Side-chain changes in a nanobody designed against a pentapeptide repeat protein

The starting design was a 125-residue nanobody (VHH) that sat against loops near the C-terminal end of its target, a pentapeptide repeat-containing protein from Neosynechococcus sphagnicola.

Target: MLERYAAGERDFSRQQLSGINLSGANLRGAKLAISDLSAADLSYADLRGSDLSGANLNRAKLSQANLQGANLKTANFEGAVLRGANLSQTNLSWATLKAANLFEATLAGAILFETKLSMAVLPDGTCLD

Starting design: QVQLVESGGGSVQAGGSLRLSCAASGTGEILRYMGWFRQAPGKEREGVAALNVLSGKTYYADSVKGRFTVSLDNAKNTVYLQMNSLKPEDTALYYCAAERLSSRRRFFLENPDYWGQGTQVTVSA

Computed backbone of the complex, before any changes:
């Protein structure tokens, strides 16, 4: 995957990438719509302006990931670890962040319309019911 | 910490319109409610309009229902109050207010977490 990205490929939509190690990867502008990234390691990845709409990120590791401006509509972040992630200017409409850990994440300008946040850890460390 | 900055206040004749804006800035917090309060001379501060940031549901005081519209631009973190058919009784200092999602308060209009400094609206007969 990363070799194809380095060669200029950007469309990785509908891929089965469960458990993939993409830690620290450059994935700016990557199209990952409807891909299975469950349990993937995206810690420190650069995902600015990427399309993750409808992606399965269940229990993915996204600590310190840069998602600024990403399309996250309908994405599944249930149980994902987003500690210190940059979610500014993202579209999280209809996404689920149930039980996600958002401690110290940045959400300036994020769209949270119909976003599900039950049991999430919020950026200030507060745990929701 | 969230900072709220109001704008758009001013003077208008009865029947006129004004649009208030409130930009929210700050990091690390998710807001549940944004809205508007007002305080007229010699009166207690009262809730005017509010919006649930997550659902888009709106709430209005009976005295402004049908005349005022609250709306939100999520991308700019800005809430607006469109005030139509203004009356002299609408003269007040208008405050933007916000409640954190982490707040356990049940009623936004009782004790918001953050307040703006206020913007004056004056409606002459």
């Amino acid at each position: 995957m990363l070799e194809r990205y380095a060669a200029g490929e950007r469309d990785f939509s509908r891929q089965q990438l469960s458990g993939i190690n993409l830690s620290g990867a450059n994935l700016r502008g990557a199209k990952l719509a409807i891909s299975d990234l469950s349990a993937a390691d995206l810690s420190y990845a650069d995902l600015r302006g990427s399309d993750l709409s409808g992606a399965n990120l269940n229990r993915a590791k996204l600590s310190q990931a840069n998602l600024q401006g990403a399309n996250l509509k309908t994405a599944n972040f249930e149980g994902a670890v987003l500690r210190g992630a940059n979610l500014s200017q993202t579209n999280l409409s209809w996404a689920t962040l149930k039980a996600a850990n958002l401690f110290e994440a940045t959400l300036a300008g994020a769209i949270l319309f119909e976003t599900k946040l039950s049991m999430a850890v919020l950026p200030d460390g507060t745990c929701l019911d | 910490q969230v900072q709220l900055v109001e704008s758009g206040g001013g003077s208008v004749q009865a029947g006129g319109s004004l649009r208030l804006s409130c930009a929210a800035s700050g990091t690390g917090e998710i807001l549940r409610y944004m809205g508007w309060f007002r305080q007229a001379p010699g009166k207690e501060r009262e809730g005017v309009a509010a919006l649930n940031v997550l659902s888009g549901k709106t709430y209005y005081a009976d005295s402004v229902k049908g005349r005022f519209t609250v709306s939100l631009d999520n991308a700019k973190n800005t809430v607006y109050l469109q005030m139509n058919s203004l009356k002299p009784e609408d003269t007040a200092l208008y405050y933007c207010a916000a409640e954190r999602l982490s707040s356990r308060r049940r009623f936004f209009l009782e004790n918001p977490d953050y307040w703006g400094q206020g913007t004056q609206v004056t409606v002459s007969a």

All structures and binding changes described here came from a computational model of the interface, and none was measured. Residues are numbered sequentially along each chain, without an antibody numbering scheme, and every change was made to the binder.

The starting interface was largely hydrophobic. Binder I30 in CDR1 rested on target L107 and P123, and binder L101 in CDR3 on target L122 and L128. In CDR2, binder L54 lay against target L112 and shared a backbone hydrogen bond with target E114. Framework N74 met target I111. Binder S102 touched target T126 and hydrogen-bonded to target D124, whose negative charge lay close to that of binder E29.

The first candidate, G56S/L101Y, was predicted to bind more poorly than the start, which remained the working design. Binder G56 had only grazed target F113, whereas L101 had lain against target leucines that may not accommodate a larger, more polar tyrosine. The candidate could not be placed reliably on the target, and neither change was isolated.

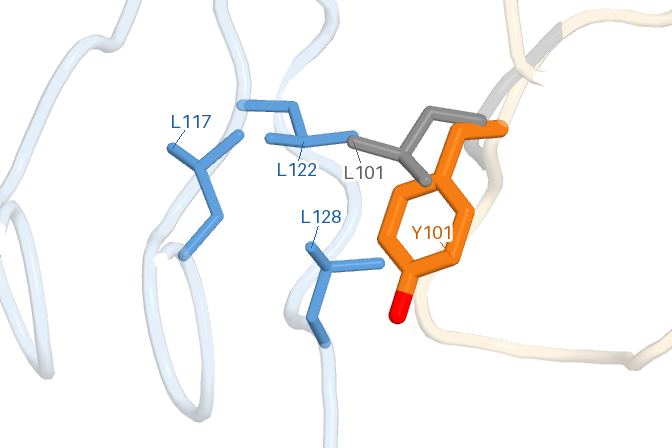
L101Y, laid onto the earlier design's pose near target L117, L122 and L128, with the old side chain gray, the new one orange and target residues blue. Only one of the repeated predictions is pictured each time, with dashes for its possible hydrogen bonds; the discussion ignores those that don't recur across predictions.

With L54D/S55P/L101Y, modelled binding appeared diminished, again without a dependable pose. Aspartate put a charge where leucine had met target L112, and proline restricted the backbone beside target F113 and E114. Either could have been costly, as could the tyrosine.

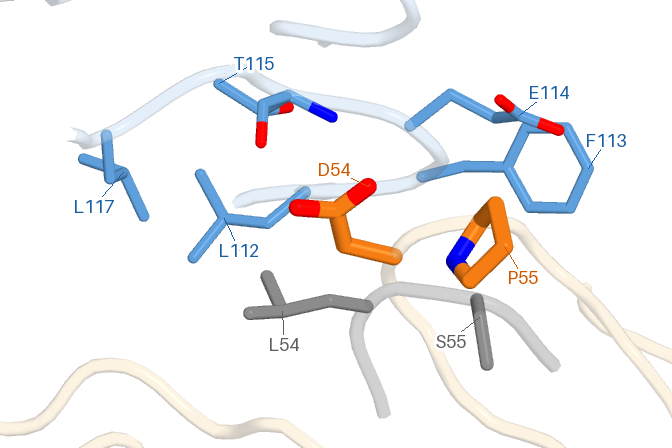
L54D and S55P beside target L112, F113, E114, T115 and L117.

Carrying I30L/R104L, the predicted complex appeared less stable than that of the working design, and its geometry was uncertain. Binder R104 had made no consistent contact, so the likelier cause was a poorer fit of leucine's different branching against target L107 and P123.

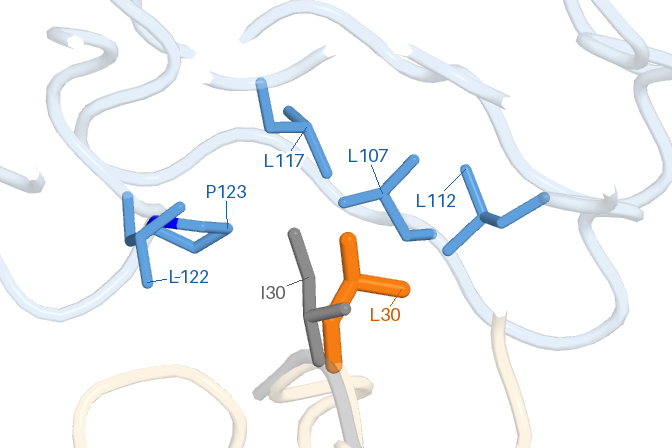
I30L, laid onto the earlier design's pose, with target L107, L112, L117, L122 and P123.

For E29G/S102T/P112A, the prediction was poorer binding. The changes removed the like charge near target D124, altered the serine bonded to that residue, and replaced a binder proline with no lasting target contact. Glycine and alanine may have loosened the loops, but no trustworthy pose was available to show it.

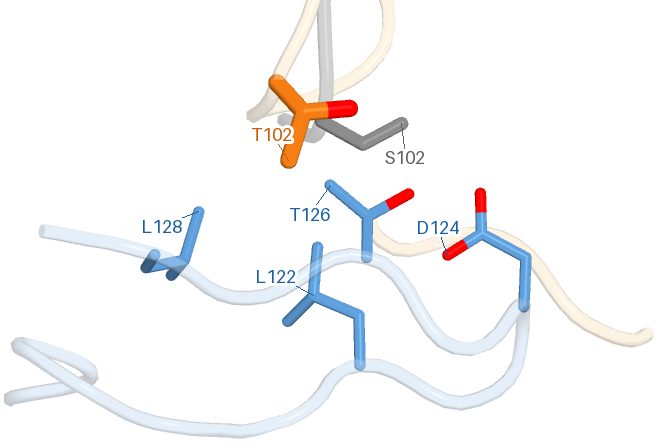
S102T with target L122, D124, T126 and L128.

In the presence of G28R/S102T/S103R, computed binding appeared enhanced. Binder G28 had merely skimmed the surface, whereas R28 lay against target E104, hydrogen-bonded to its backbone, and formed a backbone-to-backbone bond with target D124. Binder R103 made a salt bridge to target D129, where serine had had no steady partner. T102 gave up the serine's bond to target D124, so the arginines, which suited this acidic surface, plausibly supplied the gain, although neither was added alone. All three changes entered the working design.

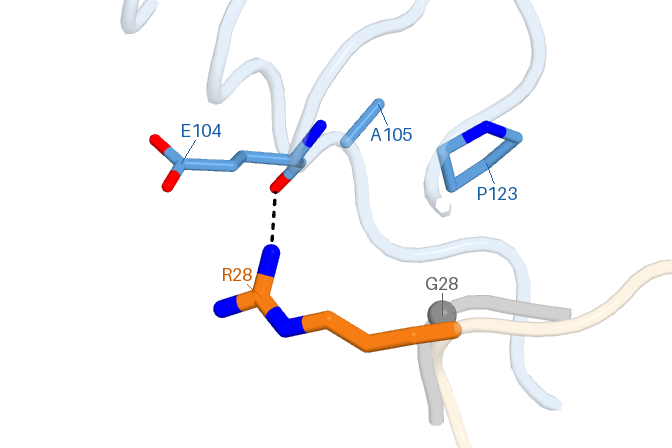
G28R with target E104, A105 and P123.

With L54E, the modelled complex appeared far less stable than that of the working design, and no reliable pose emerged. Leucine had rested on target L112, and this single change suggested that the hydrophobic patch could not compensate a carboxylate for the water it would shed.

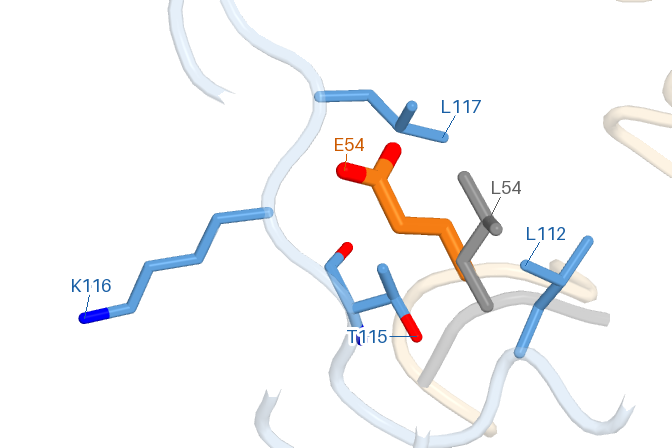
L54E with target L112, T115, K116 and L117.

The result for G56W was greatly improved predicted binding, and the change was kept. Where glycine had scarcely reached target F113, tryptophan lay against both I111 and F113. Its broad ring probably covered hydrophobic surface that had been left exposed.

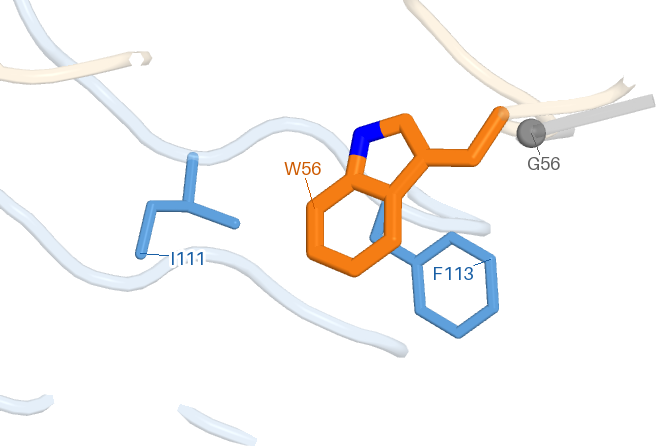
G56W with target I111 and F113.

With E29T/V53I, predicted binding appeared enhanced, and both changes were carried forward. Binder E29 had pressed against target D124 despite their like charges, while neutral T29 only brushed it. Binder R100 also gained a salt bridge to target D124 and a hydrogen bond to target T126. Binder position 53 stayed at the margin of target L112, and binder L54 lost its packing there. Relief of charge repulsion was the likeliest explanation, though the two changes were not separated.

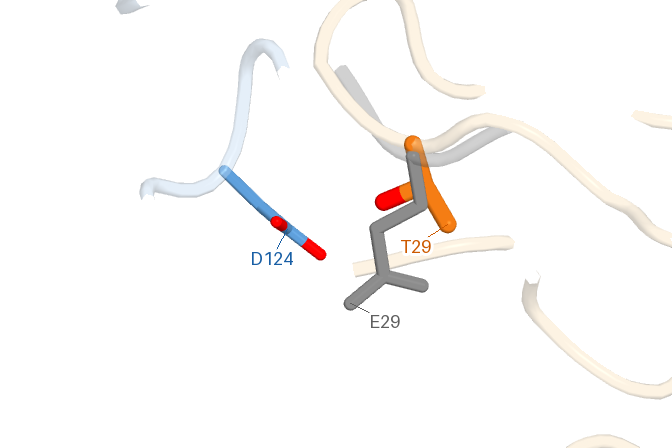
E29T beside target D124.

Carrying S55Y/W56Y/R103I, the computed complex appeared much less stable than that of the working design. Binder Y55 gained packing on target E114, and binder L54 returned to target L112, but Y56 held only target F113, losing I111. Binder I103 still touched target D129, but lacked the arginine's salt bridge, its bond to the target C127 backbone and its packing on C127 and L128. Framework N77 also lost a hydrogen bond to the backbone of target G109. Together, the losses apparently outweighed the new packing.

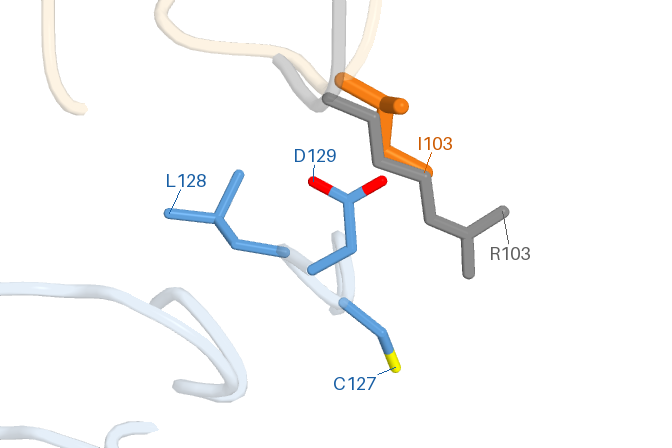
R103I with target C127, L128 and D129.

W56L alone gave poorer predicted binding and was set aside. Like tyrosine, leucine kept contact with target F113 but missed I111. Hydrophobic character therefore seemed insufficient here without the reach of tryptophan's fused rings.

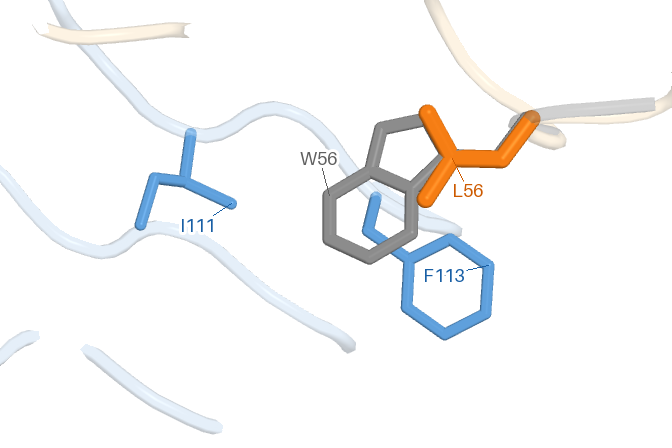
W56L with target I111 and F113.

In the presence of S55N, modelled binding appeared essentially unaffected, and serine was retained. Both small polar residues made only glancing contact with target F113 and E114. Binder L54 regained its packing on target L112 without evident benefit.

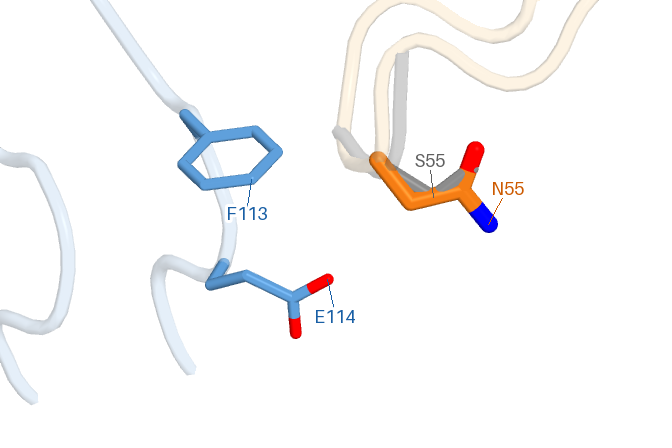
S55N with target F113 and E114.

With L54I/R100Y/L101R, the predicted complex appeared far less stable than that of the working design and had no well-defined pose. The candidate removed the arginine paired with target D124 and put a charge where leucine had met target L122 and L128. It also added branching close to the backbone that had bonded to target E114. The individual costs could not be distinguished.

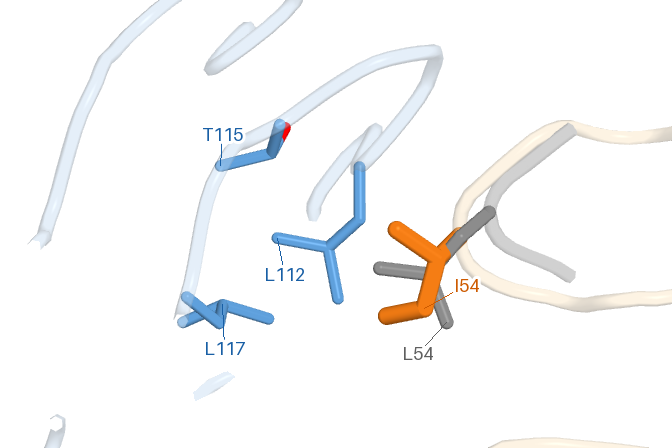
L54I with target L112, T115 and L117.

For T102P, the prediction was much poorer binding. Threonine had lightly touched target T126 and L128, and proline still grazed L128, so local contacts explained little. Proline may have constrained CDR3 unfavorably between binder L101 and R103. The bond from framework N77 to target G109 also disappeared, which suggested a wider shift.

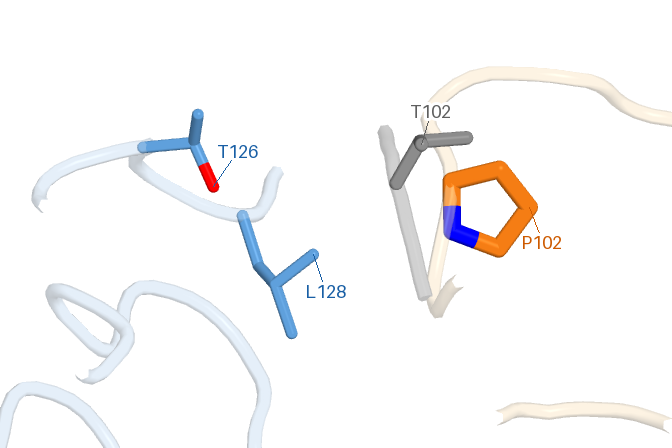
T102P with target T126 and L128.

With S55G, computed binding appeared sharply diminished. The faint contacts with target F113 and E114 persisted and did not account for this. Binder L54 regained target L112, while framework N77 again lost its bond to target G109. Since asparagine had been tolerated, glycine's flexibility may have unsettled CDR2.

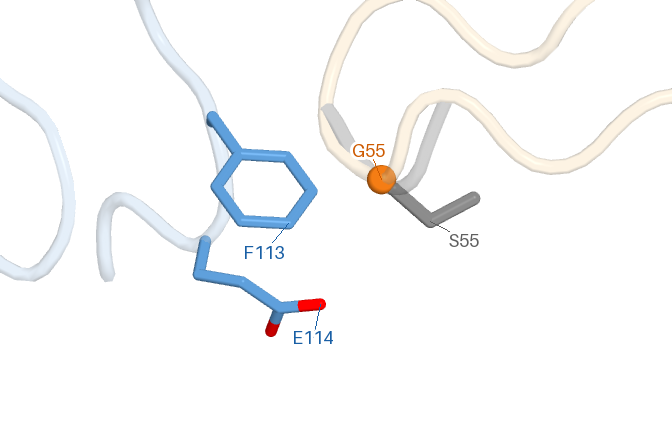
S55G with target F113 and E114.

Carrying R28Y, the modelled complex appeared more stable than that of the working design, and the change was adopted. Tyrosine gave up arginine's hydrogen bond to the target E104 backbone but kept the backbone bond with target D124. Its packing extended from target E104 to A105, P123 and D124, suggesting that surface coverage mattered more here than positive charge.

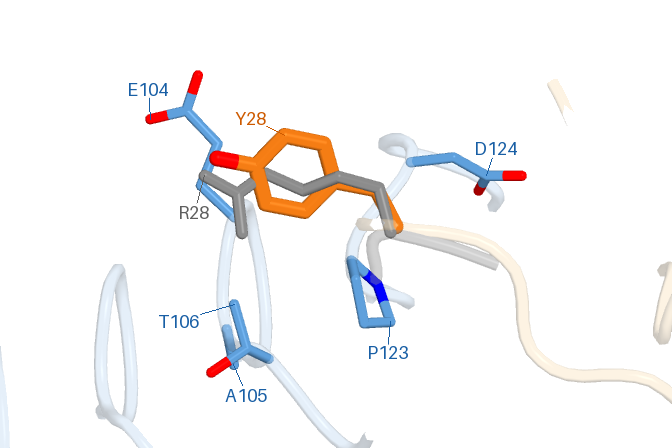
R28Y with target E104, A105, T106, P123 and D124.

L54M left predicted binding about the same, and leucine stayed. Methionine preserved the backbone bond with target E114 and added packing on target T115 and L117. Another nonpolar side chain thus seemed acceptable, although its extra contacts brought no clear gain.

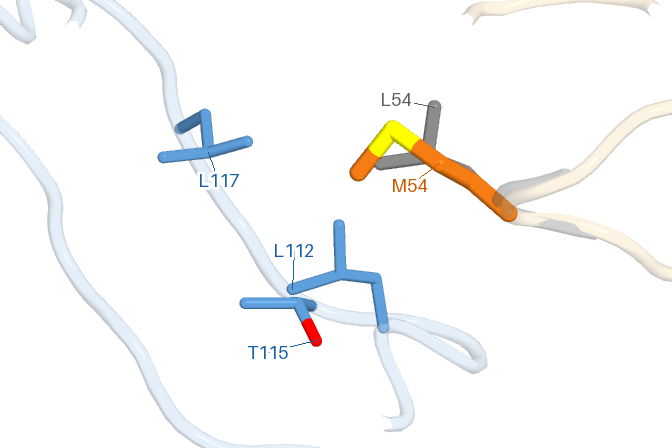
L54M with target L112, T115 and L117.

The best design overall carried G28Y/E29T/V53I/G56W/S102T/S103R. It was predicted to bind far better than the start, and its interface was modelled with confidence.

Final design: QVQLVESGGGSVQAGGSLRLSCAASGTYTILRYMGWFRQAPGKEREGVAALNILSWKTYYADSVKGRFTVSLDNAKNTVYLQMNSLKPEDTALYYCAAERLTRRRRFFLENPDYWGQGTQVTVSA

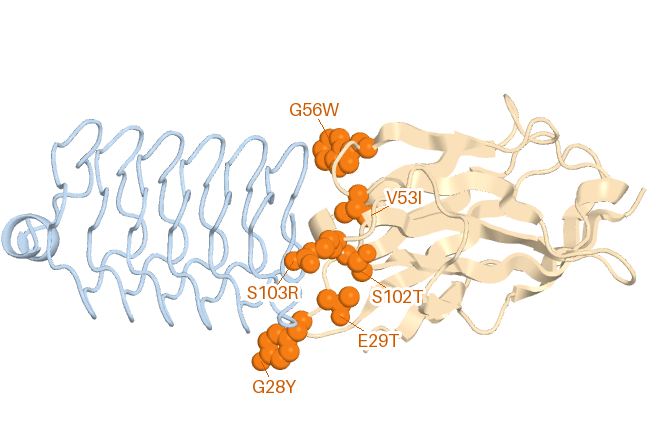
The whole final complex, with the target pale blue, the binder pale orange and side chains that differ from the start shown as orange spheres.

For this target, the predictions favored a binder that covered the hydrophobic loop surface. Binder W56, spanning target I111 and F113, gave the clearest gain, and binder Y28 supplied a ring over target E104, A105, P123 and D124. Binder I30 held target L107 and P123, and binder L101 held target L122 and L128. Replacements of these two aliphatic residues fared worse, though only tested alongside other changes. Binder position 54 suited leucine or methionine, with its backbone bonded to target E114.

Near the target's acidic residues, the predictions favored neutral T29 and positive R100 on the binder beside target D124, and binder R103 paired with target D129. The framework also took part, with N74 against target I111, the A75 backbone bonded to target Q89, and N77 bonded to target G109. Loss of that last bond repeatedly accompanied large predicted setbacks. The binder features to avoid were an acidic residue at 54 and probably at 29, a smaller side chain in place of tryptophan at 56, glycine at 55 and proline at 102, even though those last two positions hardly touched the target.